Client: My target is a bacterial fucose isomerase, or possibly one domain of it: MLKKINPLITPELMKILMEMGHTDEIVFSDRNFPAVSHAQRLVRYPGVGIQELLRAVLEYFPIDYATDTPAVVMRIPADSDYTGNIQGEYKALLDEFHEKPVQFEQLDRWDFYDRAGRAFAVVATGETARFANLILRKGIVR

The starting design is an 84-residue minibinder: GDEGLTPEQRAERARQEIIRTFDRIYAELHEEARTPQGRRAFFRALIRAAKQAIARVKDDPELRRAVDEAGREQRQVLVARLDQ

The two are predicted to dock like this:
Amino acid sequence: MLKKINPLITPELMKILMEMGHTDEIVFSDRNFPAVSHAQRLVRYPGVGIQELLRAVLEYFPIDYATDTPAVVMRIPADSDYTGNIQGEYKALLDEFHEKPVQFEQLDRWDFYDRAGRAFAVVATGETARFANLILRKGIVR
Amino acid sequence: GDEGLTPEQRAERARQEIIRTFDRIYAELHEEARTPQGRRAFFRALIRAAKQAIARVKDDPELRRAVDEAGREQRQVLVARLDQ
């Protein structure tokens, strides 16, 4: 444990966050996402939800302003029986840390999986909500 | 040719095509998929095949849904088979 470092940030995760360059992407995956199969680098947080972890990460992680859509989520099909609002909750959280509203790119399943396979790292969480996977693109420190 | 097929028959044919494609990929790569590197290659092959299949039916929402759902379901079957 260190002073001033959020206790949810493990040494493994901090190493990933510091090694990522401008435009590199990181995936926060739910418990059902095939993280081991897709990850170039894998960090595990089985007992933690994505919102809790995201809040800790955003204390340090700059979002890329060079694109209109620095955050990526899975498209919720129009005929889905999903009734939750996890992506709206992410938007509210991201907007809390940014002066401008963060816009989301939405990808269909197989495009999302392809994008995740090219990401710098996958953080595999215990998140149980459907359509909860999130990709963030790293910006620069201003 | 799709002249003699109903929309439901076209959807079933599309489902069967992606399932067969995934089964062929499994047959080719399942032994390699016992390692982490081989498993990633196996899943990338499935992703590529699914994207190609969806591209062939991109203008028909019912066929796109049929391919996407069958691919998702067959992937789960093949993952379970790898884990046994």

What site does it face?

Consultant: A mostly helical patch that includes the target's S37, H38, R109, W110, Y113 and D114. The structures and binding effects discussed here all come from computation, not from experiment.

Client: The first round is F22W. In binder helix 1, F22 rests against the target's W110. What does a larger ring do?

Consultant: It is predicted to destabilize the complex severely, and no reliable binding pose emerges. Tryptophan probably needs more room than the space beside the target's W110 allows. The starting design remains the parent sequence.

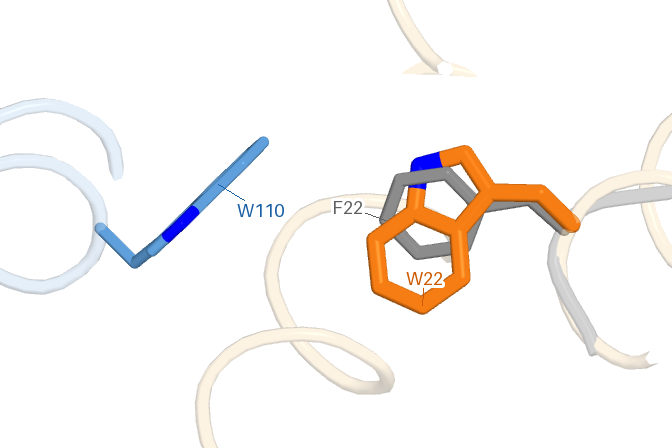
F22W laid onto the parent's pose near target W110, with the old side chain gray, the new one orange and target residues blue. Throughout, dashed lines are the polar contacts of just the one model drawn; a bond that most other predictions lack is treated as absent in the text.

Client: What about R40N with G71L? Binder R40 only grazes the target's S37 and A39, and G71 hardly reaches its W110.

Consultant: The pair is predicted to be tolerated, ranking about level, so the parent sequence stays. Binder N40 brushes target H38, Q40 and G117. L71 settles against target W110 while binder F22 and I47 lose that contact, so the leucine may simply trade one packing arrangement for another.

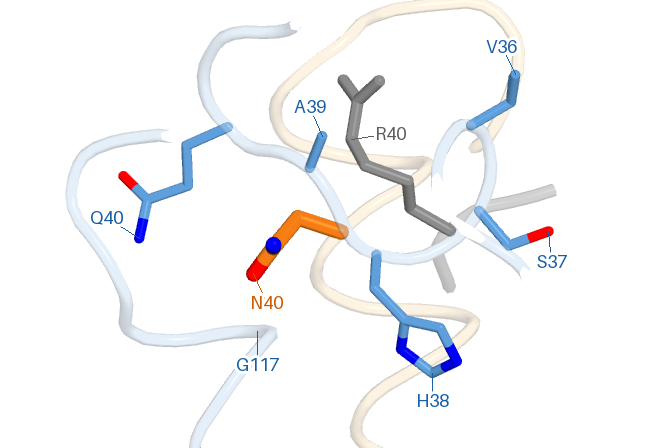
R40N with target S37, H38, A39, Q40 and G117.

Client: Next come F43H, R65E and D68V. Binder F43 touches target S37, R65 pairs with target D79, and D68 makes a salt bridge to target R109 and a hydrogen bond to W110.

Consultant: That variant ranks far lower and has no dependable pose. Reversing one charge and removing another plausibly costs both salt bridges, though the three effects cannot be separated.

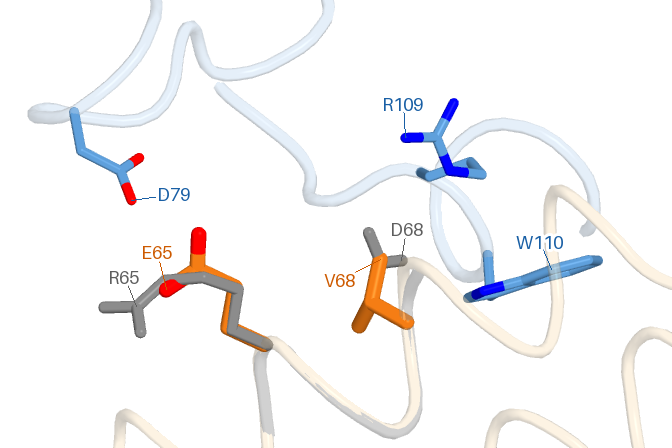
D68V and R65E laid onto the parent's pose, with target D79, R109 and W110.

Client: And I54A with R72E? Binder I54 leans on the target's W110, while R72 lies against its R109, positive beside positive.

Consultant: Together they are predicted to be very damaging, leaving the binder's placement uncertain. Glutamate should suit a neighbouring arginine, so I suspect the loss of hydrophobic bulk at binder position 54, but this round does not isolate it.

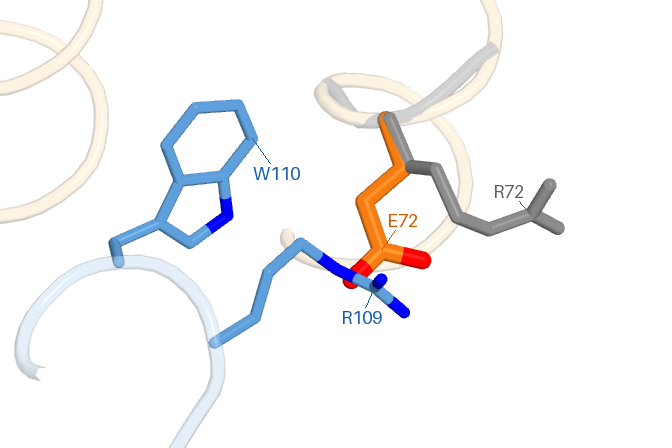
R72E laid onto the parent's pose, with target R109 and W110.

Client: How do R40H, K51I and R65Q fare? Binder R40 skims target S37 and A39, K51 forms salt bridges with target D111 and D114, and R65 forms one with D79.

Consultant: They rank far lower, with no convincing pose. Neither isoleucine nor glutamine can form a salt bridge, so three target aspartates presumably lose their positive partners.

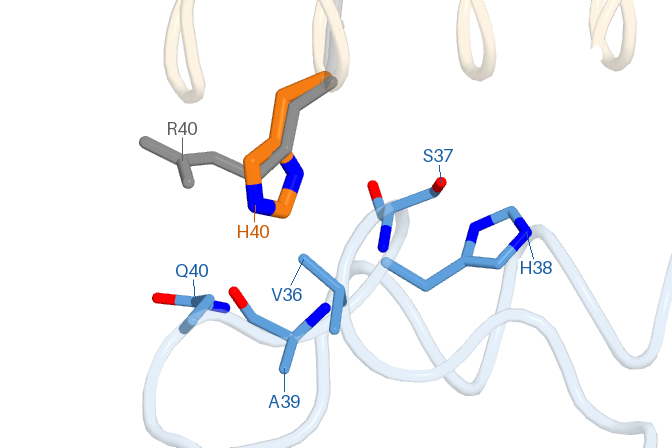
R40H laid onto the parent's pose, with target V36 through Q40.

Client: Then L63E and R72Y, both in helix 3. Binder L63 has no consistent target contact, and R72 is the arginine beside target R109.

Consultant: This pair ranks far higher and becomes the parent sequence. Y72 lies against target R109 and Y113, and binder K51 gains packing with target W110. E63 makes no lasting contact, so the likelier explanation is that tyrosine relieves charge repulsion while adding surface, although the mutations come together.

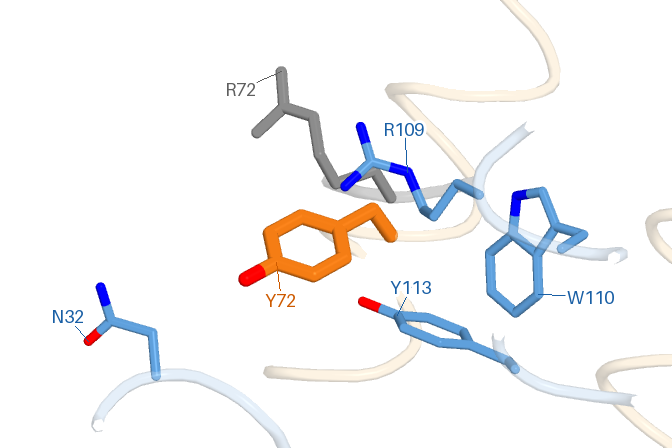
R72Y with target N32, R109, W110 and Y113.

Client: From there, what about I47H, K51W and Y72A? Binder I47 nestles among target H38, W110, Y113 and D114. K51 meets the target's W110, D111 and D114, and Y72 its R109 and Y113.

Consultant: The combination is predicted to destabilize the complex greatly, and no pose is trustworthy. It puts a polar ring in a packed position, removes a positive charge and strips away the tyrosine ring. Any of these could contribute.

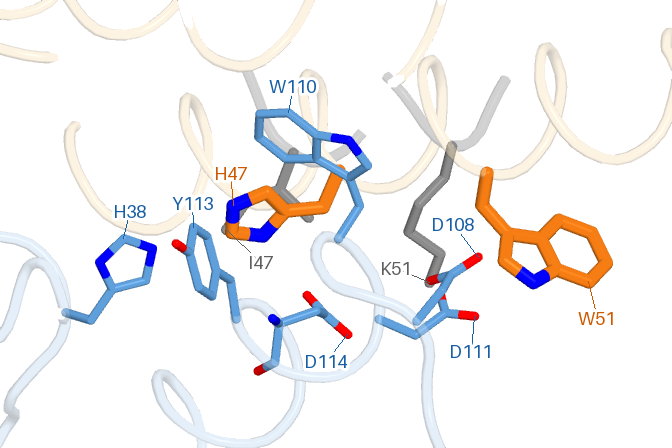
I47H and K51W with target H38, W110, D111, Y113 and D114.

Client: Consider I47L, D68I and R75W. Binder I47 sits in that same cluster, D68 holds target R109 and W110, and R75 touches target P34.

Consultant: This ranks far below the parent sequence, without a well-defined pose. Isoleucine cannot replace aspartate's salt bridge or side-chain hydrogen bond, which is one plausible cause. The conservative-looking leucine cannot be judged separately.

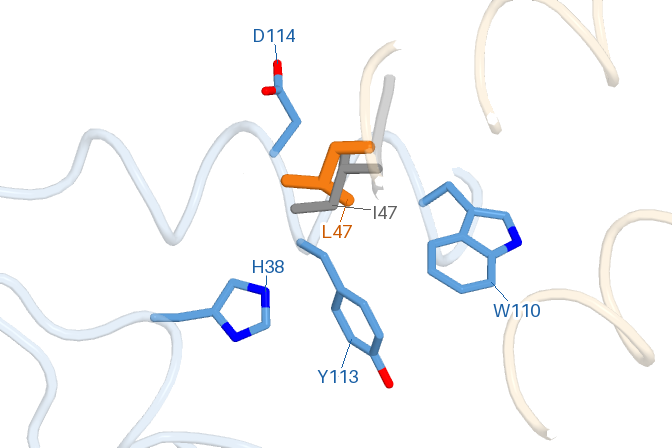
I47L with target H38, W110, Y113 and D114.

Client: What happens with H30M, I47S and R75M? Binder H30 has no regular contact with the target, whereas I47 touches its H38, W110, Y113 and D114, and R75 its P34.

Consultant: The variant ranks lower. S47 still touches target W110 and hydrogen-bonds to D114, and M75 lies on target W110 and Y113. Binder R40 and F43 pick up target H38, but I54 loses target W110. The new contacts may not repay the nonpolar packing that serine gives up.

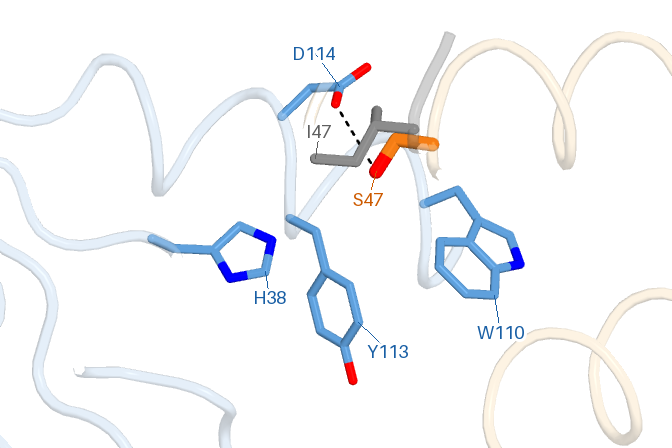
I47S with target H38, W110, Y113 and D114.

Client: Another round combines I47K, K51Y and D68Y. All three binder residues touch target W110, with K51 also bridging to the target's D111 and D114, and D68 to its R109.

Consultant: These are predicted to be highly damaging, and the binder finds no credible placement. Losing those salt bridges while pushing a charge and two large rings around the target's tryptophan is probably too disruptive.

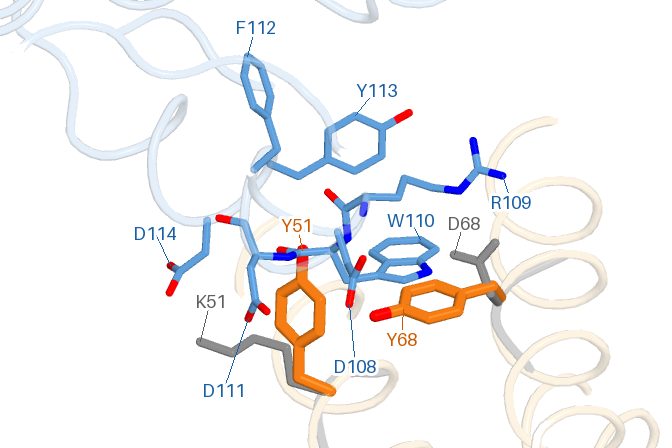
D68Y and K51Y laid onto the parent's pose, with target D108 through D114.

Client: What about A50V alone? That alanine in binder helix 2 sits against target W110.

Consultant: It is predicted to destabilize the complex. V50 keeps the contact, and binder D68 gains packing and a backbone hydrogen bond with target W110, but binder K51 and I54 lose their packing on it. The branched side chain seems to hold the ring away from those neighbours.

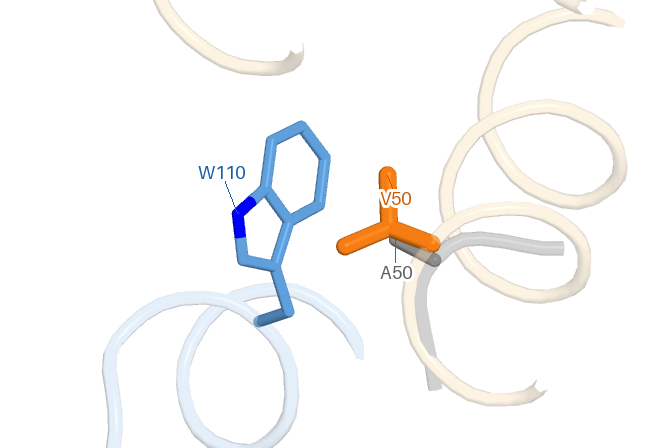
A50V with target W110.

Client: And Y72E alone, replacing the binder tyrosine that lies on target R109 and Y113?

Consultant: That is predicted to be advantageous, and it joins the parent sequence. E72 keeps both contacts and adds a hydrogen bond to target Y113. Binder R39 and R40 now reach target S37 and H38 respectively, and D68 gains a backbone hydrogen bond with target W110. A negative charge near target R109 probably helps, although no salt bridge appears from E72. This also strengthens the suspicion that I54A was the trouble in the earlier pair.

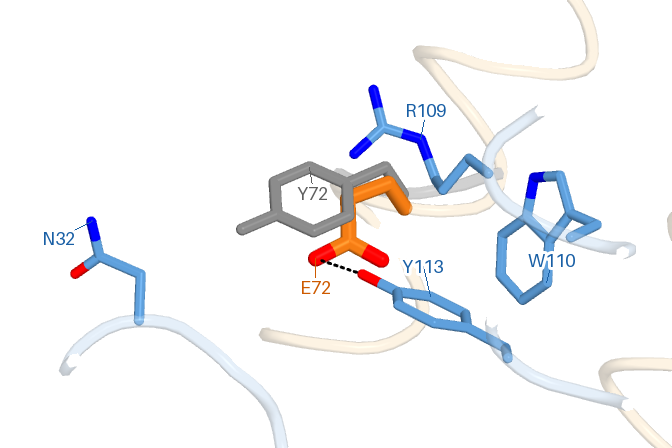
Y72E with target N32, R109, W110 and Y113.

Client: Next is E72Q with Q76R. Binder E72 has those contacts with target R109 and Y113, while Q76 has no persistent partner on the target.

Consultant: The pair ranks lower. Q72 retains the hydrogen bond to target Y113 but packs only against R109. Binder R40 loses target H38, and D68 loses its backbone hydrogen bond. Both mutations make helix 3 more positive, which may be unwelcome near the target's R109.

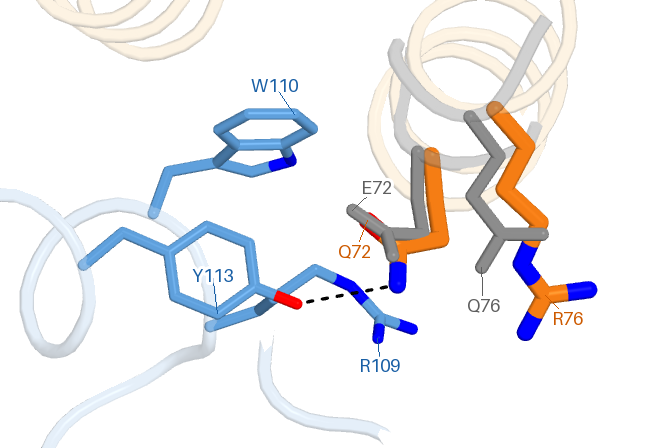
E72Q and Q76R with target R109, W110 and Y113.

Client: How about F43R and D68M? Binder F43 now covers target P34, S37, H38 and Y113, and D68 still engages target R109 and W110.

Consultant: The prediction is a strongly destabilized complex. R43 touches only target S37. M68 meets target D108 and keeps the backbone hydrogen bond with W110, but the salt bridge and other hydrogen bond disappear. Binder R39 and R40 also lose their packing. Both the aromatic and the polar losses probably matter.

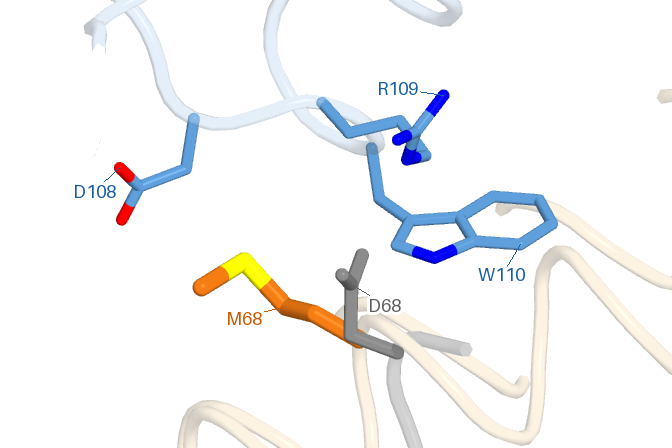
D68M with target D108, R109 and W110.

Client: What of R40E with I47Y? Binder R40 touches target H38 and hydrogen-bonds to the backbone of its A39, while I47 fits against target W110, Y113 and D114.

Consultant: They rank far lower, and no pose is reliable. Tyrosine may be too large for the isoleucine's space, and glutamate cannot donate the arginine's hydrogen bond.

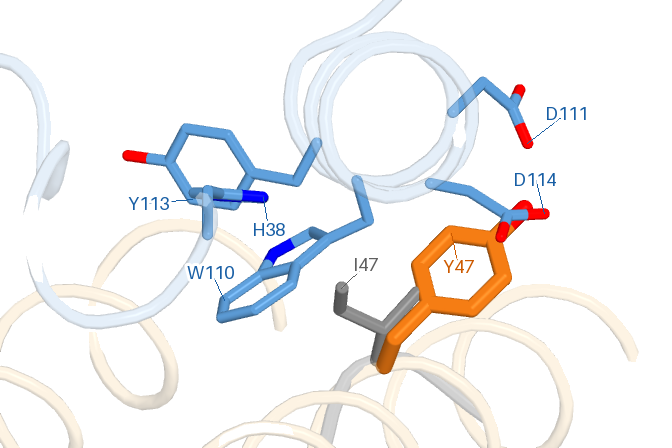
I47Y laid onto the parent's pose, with target H38, W110, D111, Y113 and D114.

Client: Then D68E and G71W. Binder D68 has its salt bridge to target R109 and hydrogen bonds with W110, which G71 only brushes.

Consultant: This pair is predicted to be very damaging. E68 keeps the salt bridge but not the hydrogen bonds, and W71 presses on target W110 and Y113. Binder F22 loses target W110, and R39 loses target S37. Binder R44 takes over from K51 in pairing with target D114, but comes close to the target's positive R118. The added bulk appears to shift the whole interface.

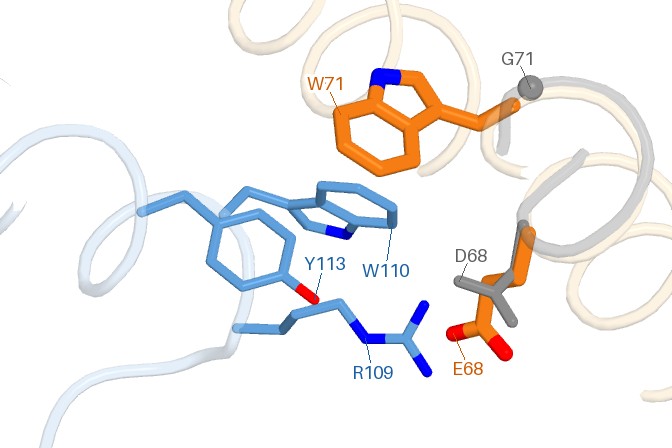
D68E and G71W, with the parent laid onto the new pose near target R109, W110 and Y113.

Client: And I54L, E63L and V79F? Binder I54 rests on target W110, E63 has no stable contact, and V79 just reaches target S37.

Consultant: These are predicted to stabilize the complex, and all are carried forward. L54 keeps target W110, and L63 remains without a regular partner. F79 lies against target P34 and S37, while binder F43 gives up S37. The new ring plausibly extends the packed surface, but no variant tests it alone.

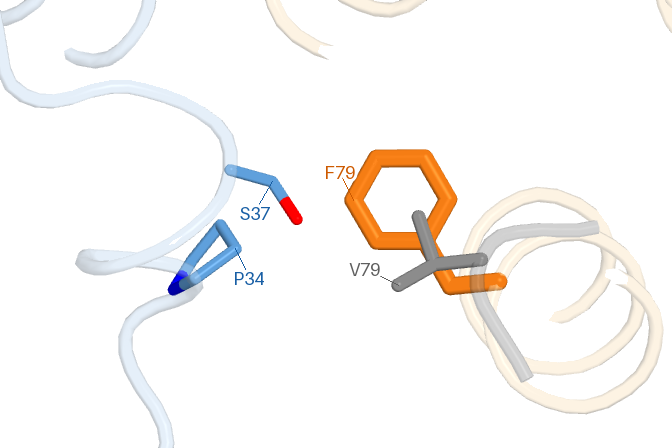
V79F with target P34 and S37.

Client: Which design ranks highest overall?

Consultant: That one. It ranks far higher than the start and has a confidently predicted interface. It carries I54L, R72E and V79F, with position 63 back at leucine: GDEGLTPEQRAERARQEIIRTFDRIYAELHEEARTPQGRRAFFRALIRAAKQALARVKDDPELRRAVDEAGEEQRQVLFARLDQ

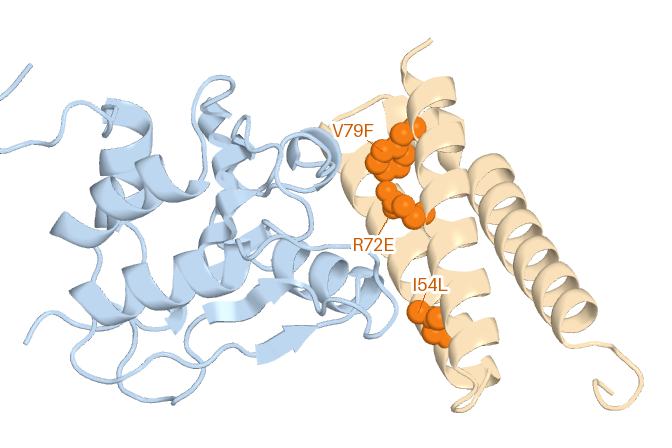
The final complex, with the target pale blue, the binder pale orange and side chains that differ from the start as orange spheres.

Client: So what does this target want from a binder?

Consultant: The predictions favor a close nonpolar fit around the target's W110, supplied by binder F22, I47, a small A50, and leucine or isoleucine at 54. Around that, they favor complementary charges: binder K51 facing target D111 and D114, R65 facing target D79, and D68 pairing with target R109 while hydrogen-bonding to W110. At binder position 72, glutamate ranks above tyrosine, and arginine appears least suitable. Binder F43 and F79 provide aromatic cover near the target's P34, S37 and H38.

Avoid enlarging binder positions 22 and 50, or placing positive charge near target R109. Leucine at binder position 71 appears tolerated, but tryptophan is suspect. Every variant that replaces binder F43, I47, K51, R65 or D68 ranks lower, so the predictions favor keeping them, though that evidence comes entirely from combined mutations.